The target was an XRE-family helix-turn-helix domain of a DNA-binding transcriptional regulator from Bittarella massiliensis.

Target sequence: MDRFKRVAVQFGLRLRLAREARGLTQEKMAELCGISPRHYHNLENGHTNPSLATALRISSQLGFSLDSLREEVM

Starting nanobody, numbered sequentially along the chain: QVQLVESGGGLVQAGGSLRLSCAVSGRTSSIGNMGWFRQAPGKEREFVATIYLSDDSTLYADSVKGRFTISRDTAKNMVFLQMNSLKIEDTALYYCAVPGLVYDSSGRYLGLKTYWGQGTQVTVSS

Modelled complex:
Amino acid sequence: MDRFKRVAVQFGLRLRLAREARGLTQEKMAELCGISPRHYHNLENGHTNPSLATALRISSQLGFSLDSLREEVM
Amino acid sequence: QVQLVESGGGLVQAGGSLRLSCAVSGRTSSIGNMGWFRQAPGKEREFVATIYLSDDSTLYADSVKGRFTISRDTAKNMVFLQMNSLKIEDTALYYCAVPGLVYDSSGRYLGLKTYWGQGTQVTVSS
Repeated sequence: MDRFKRVAVQFGLRLRLAREARGLTQEKMAELCGISPRHYHNLENGHTNPSLATALRISSQLGFSLDSLREEVM
Repeated sequence: QVQLVESGGGLVQAGGSLRLSCAVSGRTSSIGNMGWFRQAPGKEREFVATIYLSDDSTLYADSVKGRFTISRDTAKNMVFLQMNSLKIEDTALYYCAVPGLVYDSSGRYLGLKTYWGQGTQVTVSS
């Protein structure tokens, strides 16, 4: 029913917003984030969760707060 | 599926105000965000503001902070952009944007897509 509650989807939404705000392709965004294009695609679409280290690094690079995702883990 | 209709654009003097509205029809979501982007002639589309549906937290582009306010009406599935102290450089086509979940015919989740409206023109004259 409600598929919006996964943390992976919420992280992906933040990635998508960040990419769209920069006017970048997924390939260029993956390069910026220092990960493979396939891994970036999976993260942006909410197919996989990032590791904690990856989440902290990327959220810092892109300037969004992981705290904004806290309500979604409930 | 999801349809977005922007309104409230127009011609306004520098220093003036406008309020943009976006009506979202189709799915309602308690997860994700609703936002505004803009594109001036000959320039790349740029982010303006977004509001997160989970807690109503907001994010603004630096160029509009303190002048623009994003808000929403949950019951009517609408998002608004109050634009004050308008400058000539705010002239652009303003787009509403929302994410959506994509599924195949068997109901398997495929990923995210961004839905865009057709835009509403804001023109700021001196």

All structures and outcomes described here were predicted by computation, and none was measured experimentally.

## Mutant 1: Y103N

The substitution Y103N, in CDR3 of the nanobody, weakened predicted binding relative to the starting design, which served as the template. Y103 had made no persistent contact with the target, yet the mutant could not be docked with confidence. The contacts therefore did not explain the loss, and the template was retained.

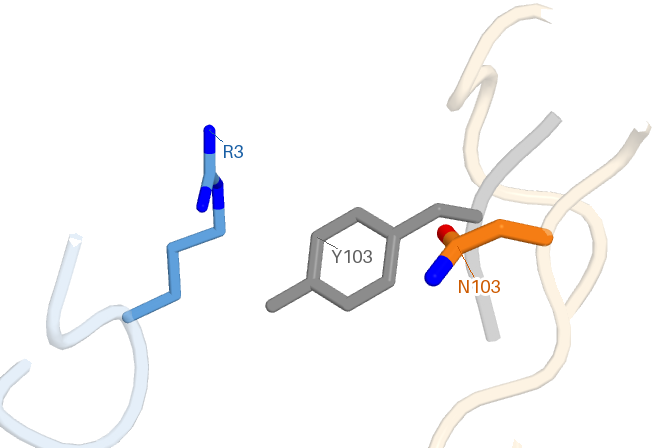
Y103N overlaid on the template pose near target R3, with the old side chain gray, the new one orange and target residues blue. Each close-up shows one of several predicted models, with close polar atoms joined by dashes; the text goes by what most predictions agree on, which may be fewer bonds.

## Mutant 2: Y52L and L112F

Predicted affinity decreased when Y52L in CDR2 was combined with L112F in CDR3. In the template, Y52 lay against target R14 and L17, while L112 rested on target L13 and N45 and hydrogen-bonded to N45 through its backbone. The mutant had no reliable pose. Either removing a ring at 52 or adding one at 112 could have spoiled the fit, and neither change was kept.

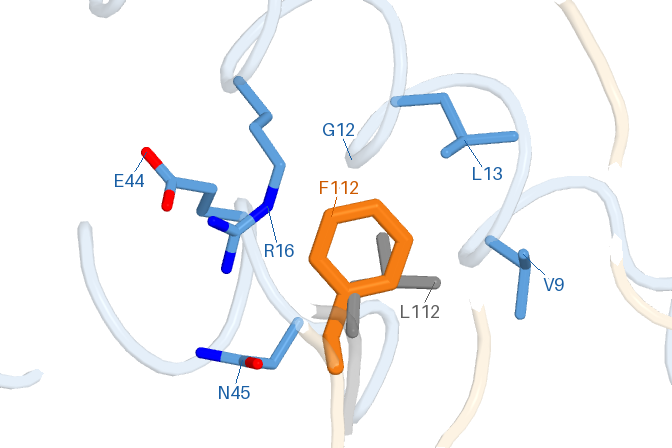
L112F overlaid on the template pose among target G12, L13, R16 and N45.

## Mutant 3: Y52N and Y109Q

The pair Y52N and Y109Q was predicted to be harmful. Besides the Y52 contacts, it put at risk those of Y109 in CDR3, which covered target V9 and H47 and formed a hydrogen bond with the backbone of target N45. Small amides offer much less nonpolar surface than tyrosine, which may explain why no convincing complex emerged. The two effects could not be separated, and both tyrosines stayed.

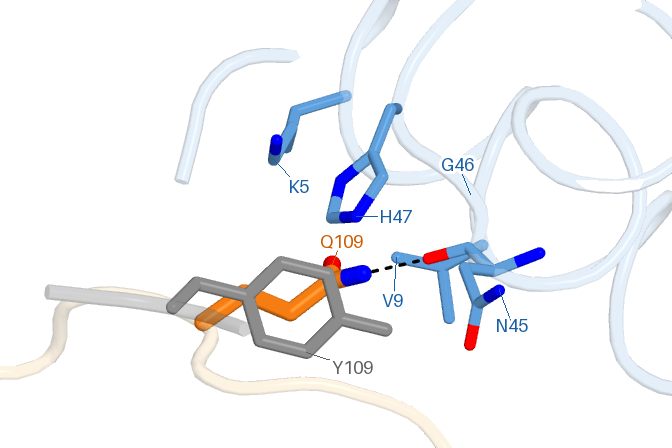
Y109Q with target K5, V9, N45, G46 and H47.

## Mutant 4: S29F

With S29F in CDR1, predicted binding was weaker. The serine had no lasting contact with the target, and the much larger phenylalanine left the placement of the nanobody uncertain. No lost contact accounted for this result, and the substitution was discarded.

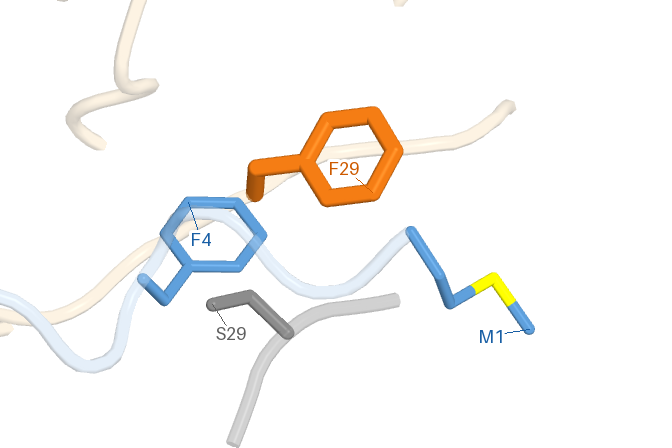
S29F overlaid on the template pose near target M1 and F4.

## Mutant 5: Y52R and Y103Q

Introducing Y52R with Y103Q lowered predicted affinity. Arginine at 52 would bring a positive charge to the site where tyrosine had met target R14 and L17, a plausible mismatch with both. However, the mutant gave no dependable pose, and replacing the noncontacting Y103 had already been unfavorable in mutant 1, so either substitution could have been responsible. The template was unchanged.

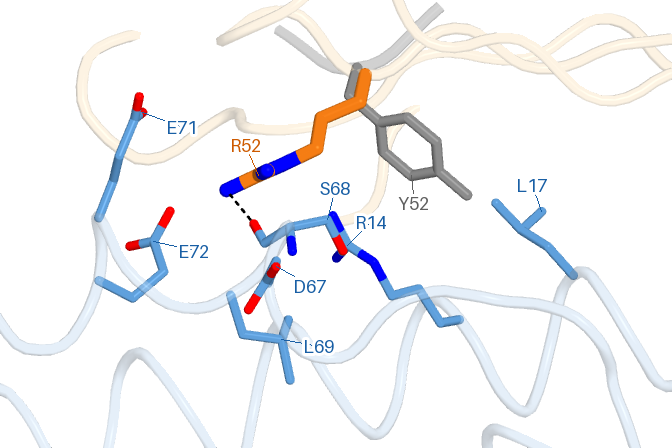
Y52R with target R14, L17, S68, E71 and E72.

## Mutant 6: L101M and R108Y

Predicted binding was much stronger with the CDR3 substitutions L101M and R108Y. L101 had only grazed target V9, whereas M101 packed against target M1. The longer, more flexible methionine may have been better able to reach this nonpolar side chain at the N-terminus. Neither arginine nor tyrosine at 108 made a stable target contact, but an indirect effect on the loop remained possible, so the gain belonged to the pair. This mutant became the template.

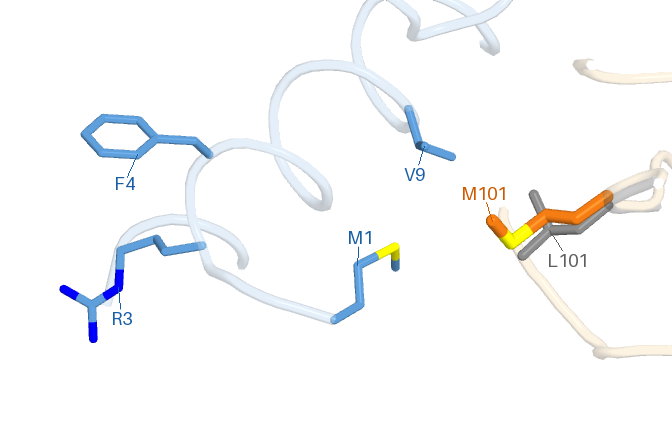
L101M with target M1, R3, F4 and V9.

## Mutant 7: Y109F and L110A

Together, Y109F and L110A were predicted to be very harmful. In the new template, Y109 lay on target H47 and hydrogen-bonded to the backbone of target N45, while the backbone of L110 bonded to H47. Phenylalanine lacks the tyrosine hydroxyl, and alanine, though able to make the same backbone bond, might support the loop less well. With no trustworthy pose, these remained conjectures, and both substitutions were dropped.

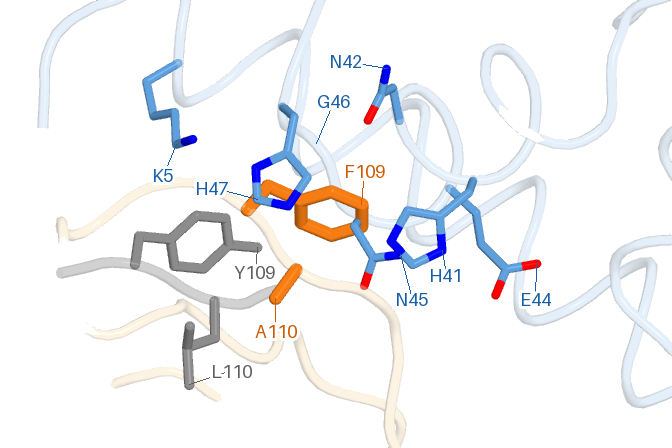
Y109F and L110A overlaid on the template pose beside target N45, G46 and H47.

## Mutant 8: T50S and K113I

Predicted affinity fell sharply with T50S in CDR2 and K113I in CDR3. T50 had packed against target L17, but serine, lacking the methyl group, scarcely reached it. Position 113 only brushed target R16 as either lysine or isoleucine.

Contacts also shifted elsewhere. Nanobody N33 gained packing on target L17 and a hydrogen bond to the L13 backbone, and nanobody F37 reached target A21. Meanwhile, nanobody I31, F47 and L110 lost their respective contacts with target L13, L17 and H47. Poorer coverage of L17 was a reasonable explanation, although T50S was not tested alone. The template was kept.

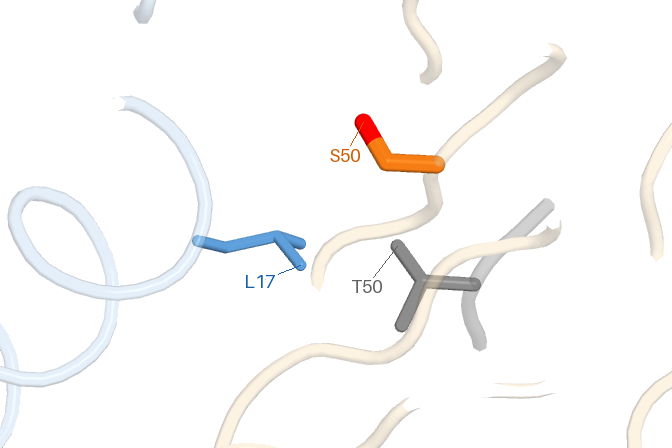
T50S beside target L17.

## Mutant 9: S54M and T114A

Combining S54M in CDR2 with T114A in CDR3 made predicted binding much weaker. S54 had lightly touched target E71 and E72, whereas T114 had hydrogen-bonded to target R16 and E20 and packed against the latter. Alanine has no hydroxyl for such bonds, and methionine would add nonpolar bulk near charged residues. Either might explain the absence of a credible pose, and neither was carried forward.

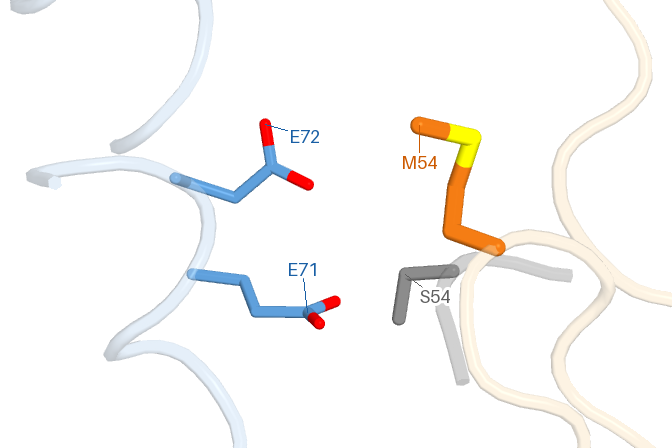
S54M overlaid on the template pose near target E71 and E72.

## Mutant 10: D55E and Y109G

A large decrease in predicted affinity followed D55E in CDR2 and Y109G in CDR3. D55 sat close to the like-charged target E71, and glutamate preserved that charge. Glycine removed the entire side chain with which Y109 had engaged target N45 and H47, and would probably loosen the loop. This was the more drastic change, but its effect was not isolated. The complex could not be modelled reliably, and the template stood.

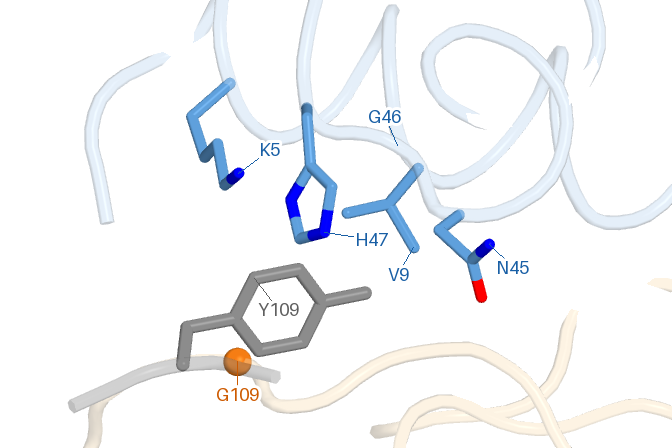
Y109G with target V9, N45, G46 and H47.

## Mutant 11: D55R

On its own, D55R was predicted to be very harmful. Reversing the charge might have been expected to turn repulsion from target E71 into attraction, yet the nanobody no longer had a well-defined position on the target. Proximity to E71 thus did not explain the result. Both replacements tried at 55 were longer than aspartate, so size may have mattered, and D55 was retained.

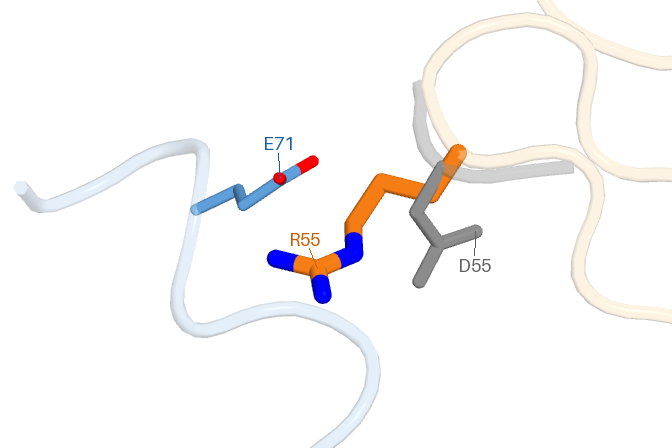
D55R overlaid on the template pose near target E71.

## Mutant 12: L110I and L112F

Predicted binding was far weaker with L110I and L112F. The backbone of L110 had bonded to target H47, and L112 had nestled against target G12, L13 and N45, with a backbone bond to N45. A phenyl ring might crowd this site, while a β-branched isoleucine might alter the neighboring backbone. As in mutant 2, L112F came with a second substitution and no reliable pose, leaving its own effect unresolved. Both leucines were kept.

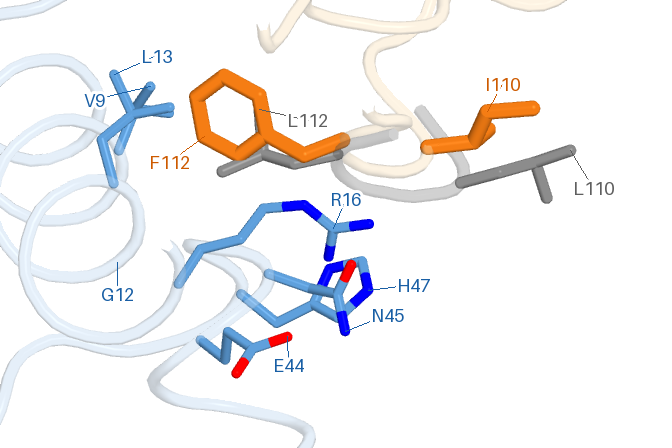
L112F and L110I overlaid on the template pose with target G12, L13, N45 and H47.

## Mutant 13: S54Y

The single substitution S54Y greatly decreased predicted affinity. Serine had made only glancing contact with target E71 and E72, and the tyrosine mutant could not be placed with confidence. Taken with the methionine in mutant 9, this suggested that the position tolerated bulk poorly, even when the side chain kept a hydroxyl. The template did not change.

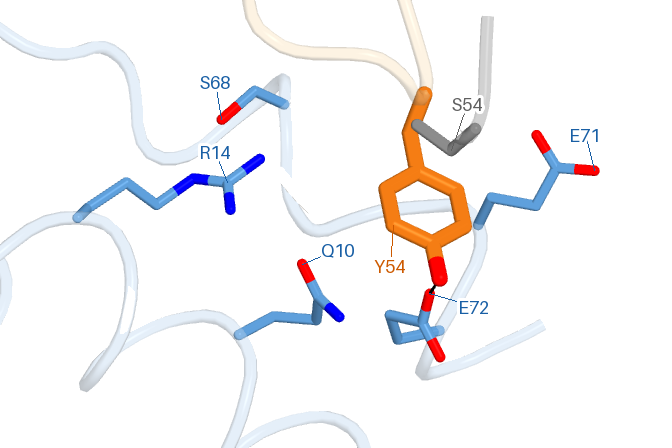
S54Y with target Q10, R14, S68, E71 and E72.

## Mutant 14: Y52F

Y52F was predicted to be helpful. Phenylalanine packed against target R14 and L17 as tyrosine had, suggesting that the ring supplied the useful surface and the hydroxyl was dispensable. Nanobody S54 gained a hydrogen bond to target R14, while nanobody N33 and F47 gained packing on target L17 and E20, respectively.

In exchange, nanobody I31 left target L13, and hydrogen bonds were lost from the L112 backbone to target N45 and from T114 to target R16. Removing the hydroxyl may have let CDR2 settle more favorably around R14. The mutant was adopted as the template.

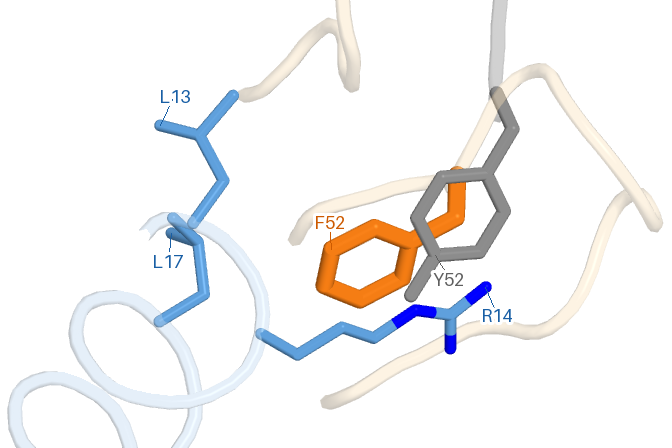
Y52F with target L13, R14 and L17.

## Mutant 15: F52L

Replacing the new phenylalanine through F52L made predicted binding much weaker. Leucine remained hydrophobic but lacked the broad, flat face that F52 had presented to target R14 and L17, and no dependable pose was found. This single substitution suggested that hydrophobicity alone was insufficient, in keeping with the earlier mutants carrying leucine, asparagine or arginine here. F52 stayed.

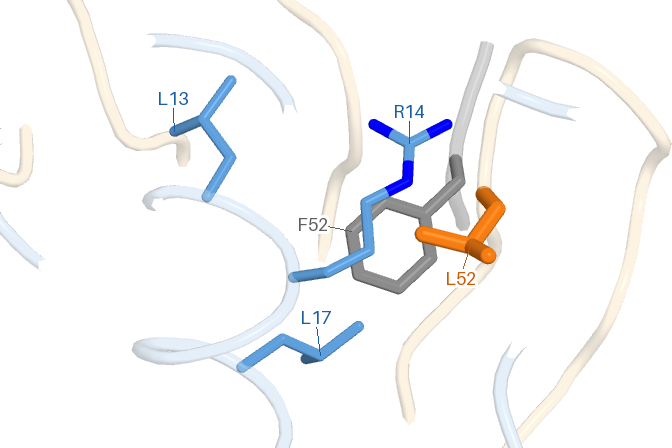
F52L with target L13, R14 and L17.

## Mutant 16: F52P

Predicted affinity dropped steeply with F52P. The small proline ring could hardly cover target R14 and L17 as the aromatic ring had, and its constrained backbone, lacking an amide hydrogen, might also distort CDR2. The docking was again uncertain, and the template was retained.

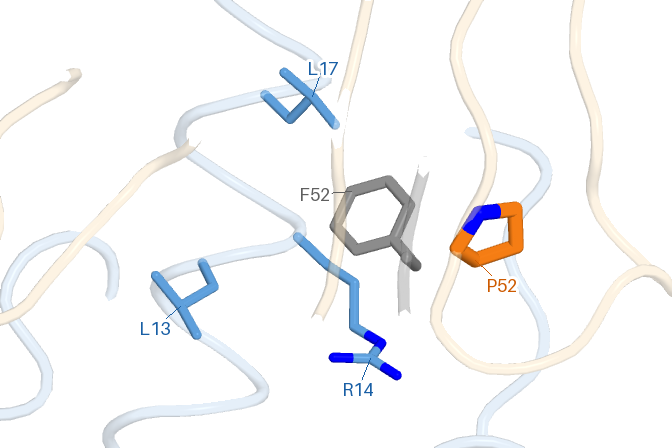
F52P with target L13, R14 and L17.

## Mutant 17: P99V

Predicted binding was stronger with P99V in CDR3. Proline had packed on target L13, and valine kept that contact while also reaching target R16. Its branched side chain and freer backbone may have fitted this face of the helix better. Nanobody N33 shifted from target L17 to L13, F52 also reached L13, and Y109 gained packing on target V9. Nanobody S54 and D55 lost their contacts with target S68. The substitution was carried forward.

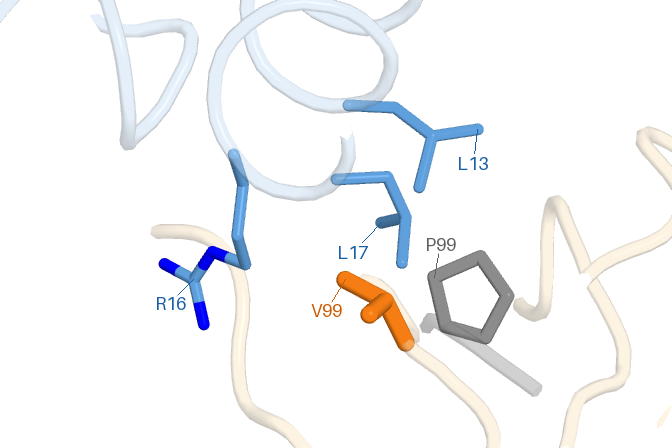
P99V with target L13, R16 and L17.

## The resulting design

Mutant 17 was the best design overall, carrying Y52F, P99V, L101M and R108Y. Its interface was modelled with confidence, and its predicted binding was much stronger than that of the starting nanobody.

Final sequence: QVQLVESGGGLVQAGGSLRLSCAVSGRTSSIGNMGWFRQAPGKEREFVATIFLSDDSTLYADSVKGRFTISRDTAKNMVFLQMNSLKIEDTALYYCAVVGMVYDSSGYYLGLKTYWGQGTQVTVSS

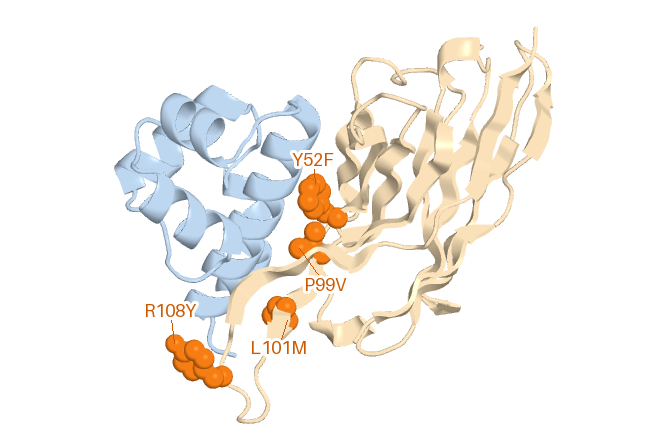
The whole final complex, with the target pale blue, the nanobody pale orange and the side chains that differ from the start as orange spheres.

## What the predictions favored

The predictions favored close, largely nonpolar coverage of the target's first helix, centered on L13 and L17. Nanobody position 52 needed an aromatic ring, preferably phenylalanine, spanning target L13, R14 and L17. Valine was preferred to proline at 99, against target L13 and R16. Nanobody T50, L59 and framework F47 also covered target L17, and framework F37 met target E20. Methionine at 101, favored together with tyrosine at 108, extended the interface to target M1 and V9.

Polar contacts bordered this core. In the final model, the short CDR2 side chains S54 and S57 hydrogen-bonded to target R14, and D55 formed a salt bridge with it, offering a further possible reason why arginine at 55 fared poorly. In CDR3, Y109, L110 and L112 held the target segment from N45 to H47, with the L112 backbone bond to N45 present again, as was the bond from T114 to target R16. The models favored keeping these four CDR3 residues, although each was changed only alongside another substitution.

The changes to avoid were nonaromatic residues at 52, bulk at 54 and a positive arginine at 55, with more tentative evidence against trimming T50. Positions without steady target contacts were not necessarily free to vary, since both S29F and Y103N weakened predicted binding.